The binder covers a surface of bacterial 7-cyano-7-deazaguanine synthase made of an exposed strand edge, the loops at either end of it, and the helices on both sides. Lysines are scattered across this surface among patches of nonpolar side chains. Every structure and binding outcome described here comes from computation, and none has been measured.

Target sequence: MKKAIILLSGGLDSAVTLYQAKKEGYKTFCLLFDYGQKHKKELKSAVKIAKLSKSPFKIIKMNLPWKGSALLDSAISIPHNALENIGKNALPSTYVPARNTIFISFALSYAETIKAQAIFIGANALDFSGYPDCRPDYFKSWNNLIKVLGIKNITVKTPLINKTKKEIIALGRKLNVPLKYTWSCYAGGLKPCGKCDSCKLRAKGFSETGLVDPAN

Starting binder, an 89-residue minibinder: SVLKDDYDKIAAIAEAAFLLEFGSEDVELSARITSFESSAGGGSATYLVDIFRLSDARGNRMTVDIVEATEENRDHFDYDDFDRFVRRQ

The predicted pose of the binder on its target:
């Protein structure tokens, strides 16, 4: 059976990505990161989802002592952007410098070690166009780097890169993803704040499908 | 072991990141393997945790803690047990 590394954050997109990889016939190995983010409940969701999917997993817990993001630095507030402004132009304060690059580097090392054929990441360019590590050309460059390294059997896959949140939710329903266990909020509280970009995008997506969000 | 080779590569990535931020002088790298016990679901399982630590003379520190939940023990894993264990380290 072909093997894939799944970067599993515990959010909606990463959970759908995990189940898409299973549908494509991969045995799934999940990598979970605790990098000091405020929203620790997302990681607890990732553990739950990995268990429900019967996937083995590794947790890599690290600090980023330089911080550089509202997700890491208690002195920087989580922004409350109007929905129409989410993903526009400016580099958001919730961007963690080089985050996906760090994650994919660990995933590549792990994929080589277990001889996996794919690394799946739930990146989405439509909702996160201001994030330089979520763009299609970024992932194309990763696949070129892997080729230059002489690594012939590993591909970085981004099945959700061009999907709307509505389409992601619809795919999650089709794949029987346990959507109720996914966590999207950046704020780190006991309940979703309803005010951060991720909460607003999730709410818009469920509204557009006509589905009630099962995590509510 | 396969586990050791995997962790040596991860430690090298973490060391490179630390040295880029804080430089190479007076850097100490250490690694250790320890265990914790998870009690979720009324059962328990012991996990081995590889801990990689980098520090400089100014007290800047990077810690990478790695745990694996295998097919045999993943159902007993509890994140709160793990989080409490690594905070004690």
């Amino acid at each position: 059976m072909k093997k894939a590394i799944i970067l599993l954050s515990g959010g909606l997109d990463s959970a759908v990505t995990l189940y898409q990889a299973k549908k494509e016939g991969y045995k799934t190995f999940c990598l979970l990161f605790d990098y000091g983010q405020k929203h620790k409940k997302e990681l607890k969701s990732a553990v739950k989802i990995a268990k429900l999917s019967k996937s083995p997993f590794k947790i890599i817990k690290m600090n980023l002592p330089w911080k550089g993001s509202a997700l890491l630095d208690s002195a920087i507030s989580i922004p409350h952007n109007a929905l129409e402004n989410i993903g526009k132009n400016a580099l958001p304060s919730t961007y963690v410098p080089a985050r996906n690059t760090i994650f994919i580097s660990f995933a590549l090392s792990y994929a080589e070690t277990i001889k996996a054929q794919a690394i799946f990441i739930g990146a989405n360019a439509l909702d996160f166009s201001g994030y330089p590590d979520c763009r299609p050309d970024y992932f194309k460059s990763w696949n070129n780097l892997i080729k230059v390294l002489g690594i012939k059997n590993i591909t970085v896959k981004t099945p959700l890169i061009n999907k709307t949140k509505k389409e992601i939710i619809a795919l999650g329903r089709k794949l029987n993803v346990p959507l109720k266990y996914t966590w999207s909020c950046y704020a780190g509280g006991l309940k979703p704040c309803g005010k951060c970009d991720s909460c607003k995008l999730r709410a818009k997506g469920f509204s557009e499908t006509g589905l009630v969000d099962p995590a509510n | 072991s396969v586990l050791k080779d995997d962790y040596d590569k991860i430690a090298a990535i973490a060391e490179a990141a630390f040295l880029l931020e804080f430089g190479s002088e007076d850097v100490e790298l250490s690694a250790r393997i320890t265990s914790f016990e998870s009690s979720a679901g009324g059962g328990s399982a012991t996990y081995l945790v590889d801990i990689f630590r980098l520090s400089d003379a100014r007290g800047n520190r990077m810690t990478v803690d790695i745990v694996e939940a295998t097919e045999e023990n993943r159902d007993h894993f509890d994140y709160d047990d793990f989080d409490r264990f690594v905070r004690r380290q």

In the starting model, the binder's third strand pairs with the target's edge strand, with binder Asp65, Val67 and Ala69 forming backbone hydrogen bonds to target Lys61, Ile59 and Phe57. The binder's first helix rests against target Ser105 and Phe106. On the other side of the strand, a loop and the second helix cover target Leu43, Lys44 and Val47. Each trial makes a swap in the binder and is compared with the current lead, which at first is the starting design.

Q: In trial 1, is D65F bad news for predicted binding?

A: Yes, predicted binding suffers badly. Binder Asp65 sits in the third strand and pairs its backbone with target Lys61. Phenylalanine could in principle make the same bond, yet the variant cannot be placed on the target with confidence. A large ring may fit poorly beside the lysine, and any attraction between the acid and that lysine is gone. The swap is dropped.

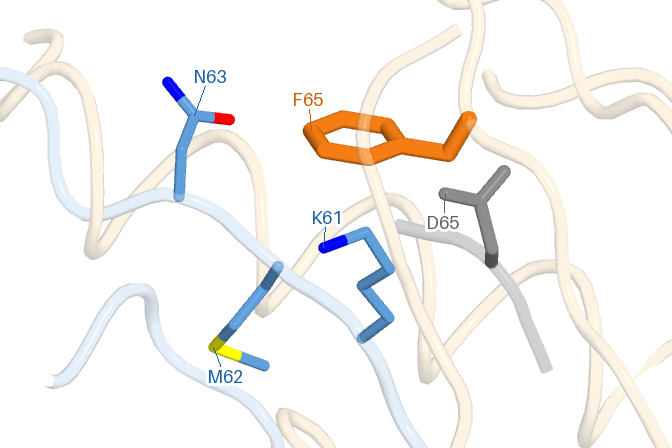
D65F is overlaid on the earlier pose near target Lys61, Met62 and Asn63, with the old side chain in gray, the new one in orange and target residues in blue. Only one of the repeated predictions is pictured each time, with dashes for its possible hydrogen bonds; the text counts only contacts that most of the models share.

Q: For trial 2, classify the predicted effect of F77Y on binding as increased, decreased or unchanged.

A: Decreased, by a wide margin. From the loop after the third strand, binder Phe77 nestles against target Val47, Phe57 and Ile59 and makes a backbone hydrogen bond to Lys51. With tyrosine, no reliable complex emerges. The only addition is a hydroxyl, which probably finds neither room nor a partner in this nonpolar patch. Phe77 stays.

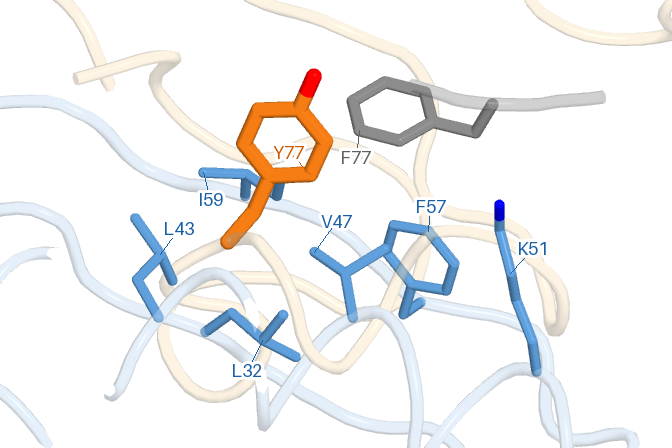
F77Y is overlaid on the earlier pose among target Leu32, Leu43, Val47, Lys51, Phe57 and Ile59.

Q: In trial 3, is F82W predicted to weaken or strengthen binding?

A: It is predicted to weaken it sharply. Binder Phe82, in the second helix, lies against target Ile59 and Lys61, covering part of the paired strand. The tryptophan variant has no dependable bound position. Its double ring may be too large for the space between helix and strand, and the swap is set aside.

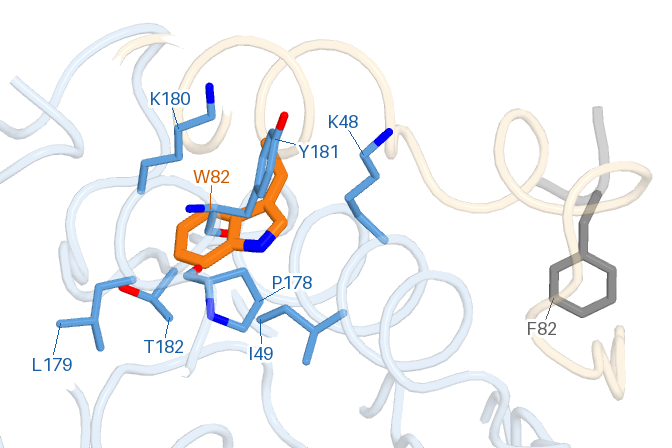
F82W is overlaid on the earlier pose, with target Lys48, Ile49 and Pro178 through Thr182 drawn.

Q: In trial 4, is the F82H variant expected to bind worse than the current lead?

A: Yes, much worse in the prediction. Histidine is smaller and more polar than phenylalanine, and here too the packing against target Ile59 and Lys61 gives way to an uncertain placement. Excess bulk cannot explain both swaps at this position. Together they suggest a need for a fully nonpolar ring of about phenylalanine's size, so Phe82 remains.

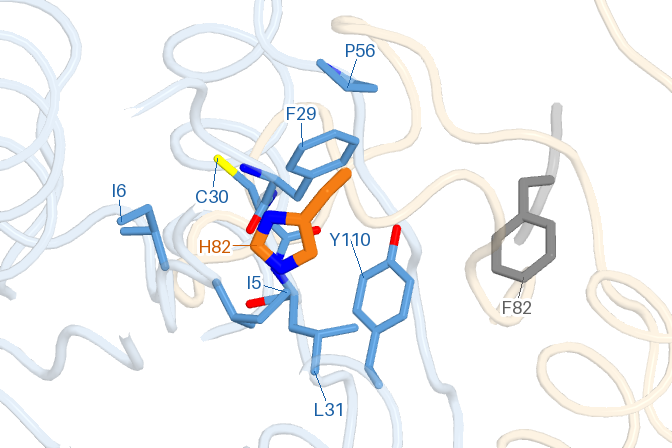
F82H is overlaid on the earlier pose, with target Ile5, Ile6, Phe29, Cys30, Leu31, Pro56 and Tyr110 drawn.

Q: Up, down or flat: where does K9Q take predicted binding in trial 5?

A: Down, steeply. Binder Lys9, in the first helix, only grazes target Ser109 and Thr113, yet glutamine leaves the complex without a trustworthy arrangement. Such light contact does not explain the loss. The positive charge might help steady a helix that carries several aspartates nearby. Lys9 is kept.

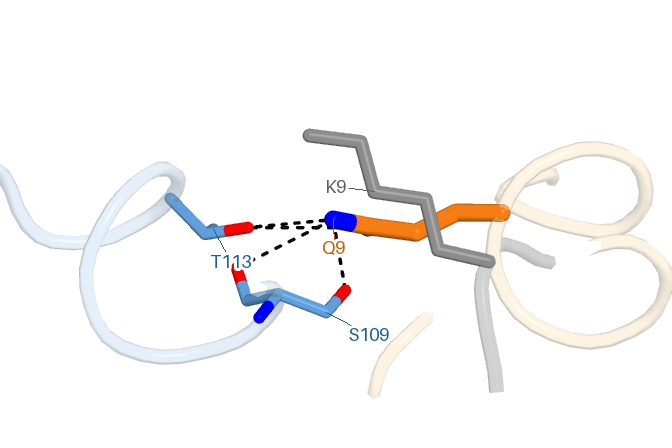
K9Q is shown beside target Ser109 and Thr113.

Q: Does V64T, in trial 6, spell trouble for predicted binding?

A: Yes, serious trouble in the model. Binder Val64 lies in the third strand and brushes target Ile60, Lys61 and Met62. Threonine has nearly the same shape but replaces a methyl with a hydroxyl, and the variant finds no convincing fit. Since shape hardly changes, the likelier cost is a polar group beside the nonpolar Ile60 and Met62. The current lead is unchanged.

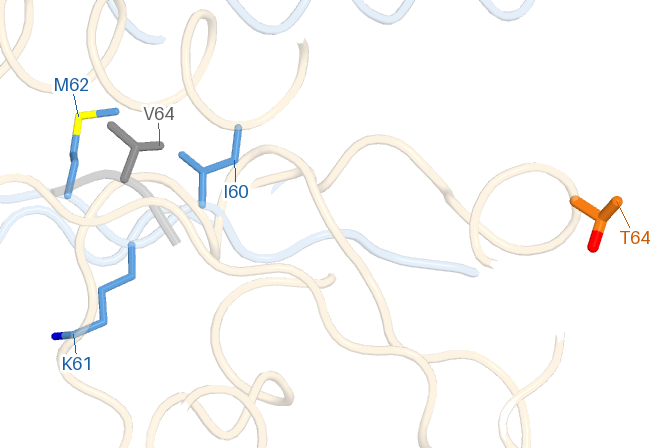
V64T is overlaid on the earlier pose next to target Ile60, Lys61 and Met62.

Q: In trial 7, is predicted binding increased, decreased or unchanged by D65E?

A: Greatly decreased. Glutamate keeps the charge of binder Asp65 and adds one carbon, but the backbone pairing with target Lys61 can no longer be modelled with confidence. Lost charge therefore cannot be the whole story at this position. Phenylalanine and glutamate both reach farther than aspartate, so a short side chain may be what matters. Asp65 stays.

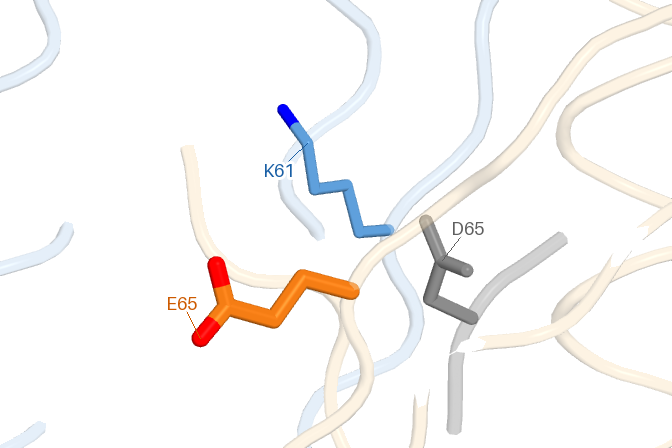
D65E is overlaid on the earlier pose beside target Lys61.

Q: Does V86I weaken or strengthen modelled binding in trial 8?

A: It weakens modelled binding severely. Binder Val86, in the second helix, leans on target Lys61, whose long carbon chain offers a surface for nonpolar packing. With isoleucine the binder's placement becomes unreliable. Binder Asp65 and Phe82 meet the same lysine, so crowding is possible, though the contacts do not show why one extra carbon costs so much. The swap is discarded.

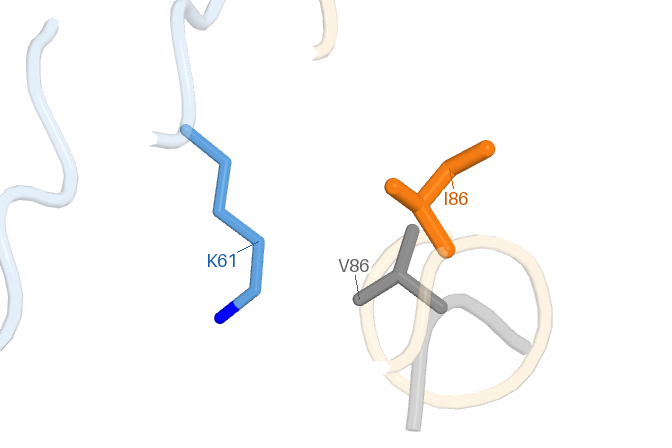
V86I is shown next to target Lys61.

Q: Is the D75H variant of trial 9 predicted to be a poorer binder than the current lead?

A: Yes, a far poorer one in the prediction. Binder Asp75 sits in the loop before the second helix and makes only glancing contact with target Lys51. The histidine variant yields no credible bound structure. Aspartate may provide a general attraction to this lysine-rich face, or help shape the loop that carries binder Phe77. It is retained.

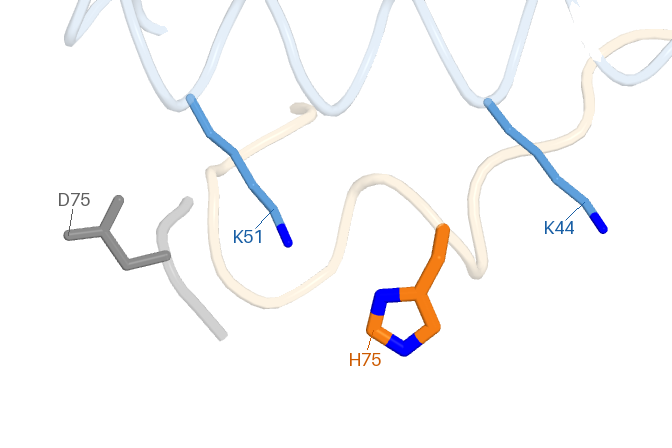
D75H is overlaid on the earlier pose near target Lys44 and Lys51.

Q: For trial 10, answer with up, down or flat: how does S24V affect predicted binding?

A: Up, by a large margin. Binder position 24 is in a loop just past the first helix, and neither serine nor valine keeps a steady contact with the target. The change appears elsewhere: binder Thr63, already hydrogen bonded to target Asn63, now pairs with it backbone to backbone, extending the strand pairing. Valine is branched and more restricted than serine, so it may settle the loop and help position the binder, but that link is an inference. The S24V variant becomes the current lead.

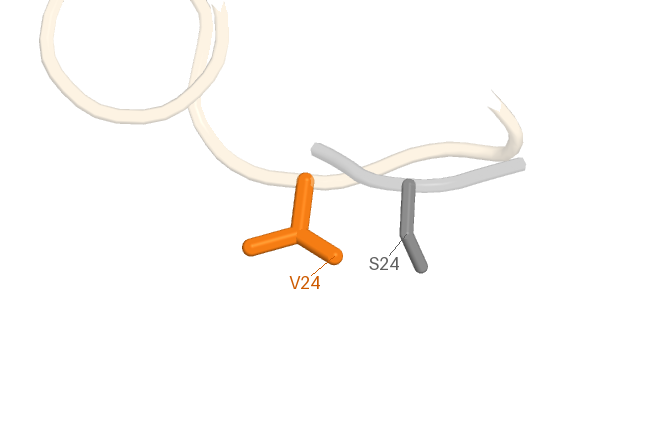
S24V is shown with the old binder overlaid on the new pose, and no target residue is near enough to be drawn.

Q: In trial 11, is D75I bad news for computed binding?

A: Yes, computed binding falls a long way. Binder Asp75 still only skims target Lys51, and isoleucine leaves the complex poorly defined, even with Val24 present. A polar ring and a branched hydrocarbon have now fared alike here. Both remove a small acid, which suggests that its charge or its fit to the loop matters more than its direct contact. Asp75 stays.

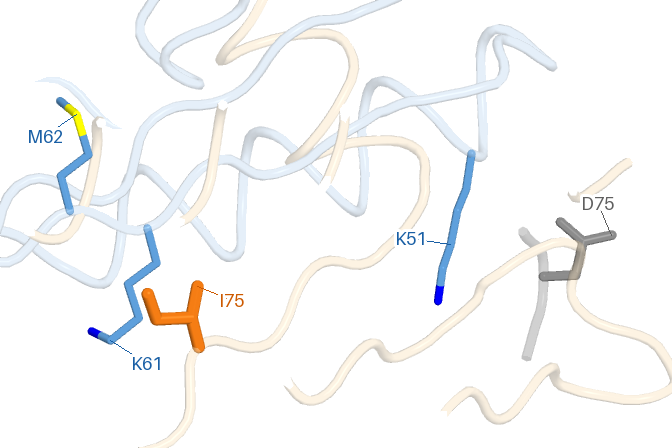
D75I is overlaid on the earlier pose, with target Lys51, Lys61 and Met62 drawn.

Q: For trial 12, classify the expected effect of D6N on binding as increased, decreased or unchanged.

A: Decreased. Binder Asp6, in the first helix, forms a salt bridge with target Lys58 in the starting model, but in the current lead it rests on target Thr113 and hydrogen bonds to it. Asparagine keeps both interactions with Thr113, so the contacts do not account for the drop. A charged acid may accept the hydrogen bond more strongly than an amide, or may still draw on Lys58 from a distance. The swap is not kept.

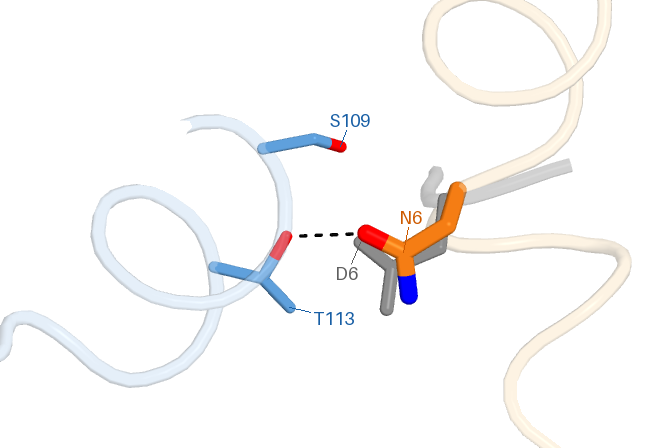
D6N is shown beside target Ser109 and Thr113.

Q: In trial 13, is R74M expected to weaken or strengthen binding?

A: It is expected to strengthen it. Binder Arg74, in the loop after the third strand, lies against target Lys54 and Phe57. Methionine stays against Lys54 and exchanges the Phe57 contact for one with Ser55. It plausibly helps by keeping a long, flexible chain for packing while removing a positive charge from beside a lysine. R74M joins S24V in the current lead.

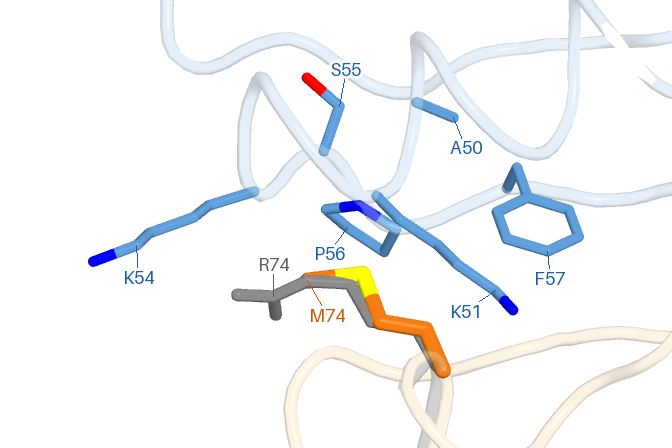
R74M is shown among target Ala50, Lys51, Lys54, Ser55, Pro56 and Phe57.

Q: In trial 14, does the V2I variant bind worse than the current lead in the model?

A: Yes, its modelled binding is worse. Binder Val2, at the start of the first helix, lightly touches target Tyr110, whereas isoleucine holds no lasting contact. Farther away, binder Tyr79 gains packing against target Ile59, but binder Met62 loses target Leu64 and binder Val64 loses target Met62. The larger side chain may shift the binder enough to loosen that end of the paired strand. Val2 remains.

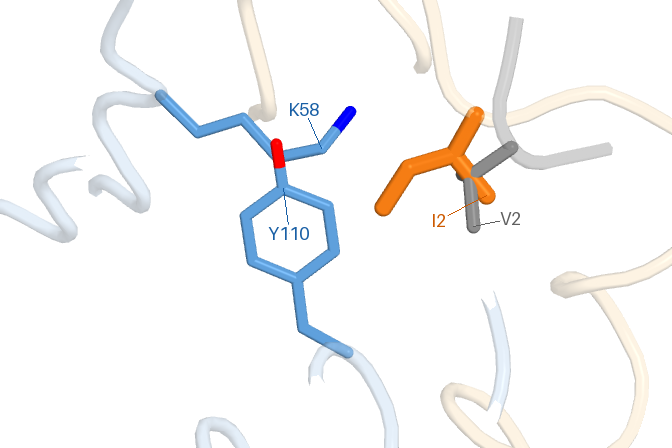
V2I is shown with target Lys58 and Tyr110.

Q: Up, down or flat: what does M62V do to predicted binding in trial 15?

A: Down. Binder Met62 reaches from the third strand to the target's own Met62 and Leu64, while the shorter valine merely brushes target Asn63. Binder Met74 picks up a contact with target Lys51, but the first helix loosens: Asp6 loses its hydrogen bond and packing with target Thr113, and Ile10 comes off target Phe106. Methionine's reach seems to fill a nonpolar space that also helps seat the helix. The swap is dropped.

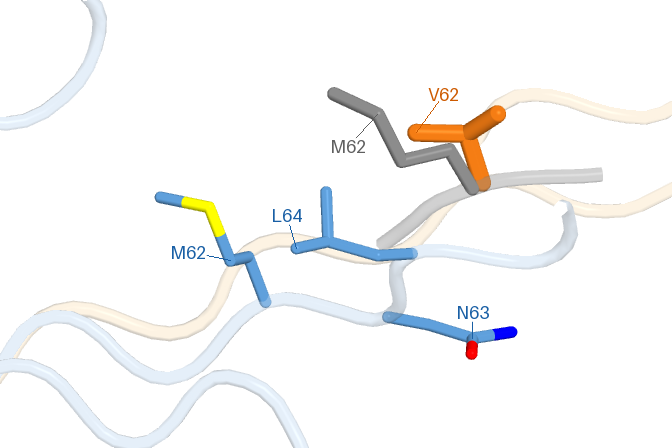
M62V is shown beside target Met62, Asn63 and Leu64.

The best design overall carries S24V and R74M. Its predicted binding is far better than that of the starting design, and its interface is modelled with confidence.

Final binder: SVLKDDYDKIAAIAEAAFLLEFGVEDVELSARITSFESSAGGGSATYLVDIFRLSDARGNRMTVDIVEATEENMDHFDYDDFDRFVRRQ

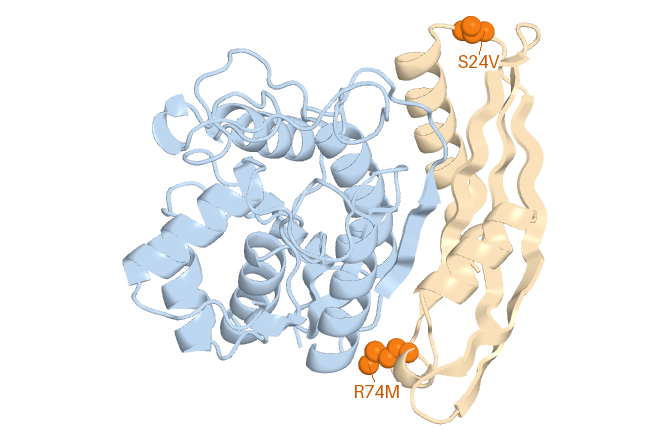
The whole final complex is shown with the target in pale blue, the binder in pale orange and the changed side chains, Val24 and Met74, as orange spheres.

For this target, the predictions favor a binder strand that pairs along the exposed edge, with binder Thr63, Asp65, Val67 and Ala69 bonded to the backbone of target Asn63, Lys61, Ile59 and Phe57. Nonpolar side chains of the right size flank it. On the binder, these are a long methionine at 62, valines at 64 and 86, and phenylalanines at 77 and 82. In the first helix, Ile10 and Ile13 cover target Phe106, although neither is varied in these trials.

Around the rim, the predictions favor acids or uncharged chains near the target's lysines. Binder Glu68, Glu71, Asp80 and Asp83, also untested, form modelled salt bridges with target Lys58, Lys27, Lys44 and Lys61. Aspartate is preferred at binder positions 6, 65 and 75, and methionine over arginine at 74. Residues with little or no contact count too, with valine favored at 2 and 24 and lysine at 9.

The changes to avoid, on these predictions, are polar groups in the nonpolar patches, extra bulk around target Lys61, a shorter side chain at binder position 62, and the loss of the binder's small acids.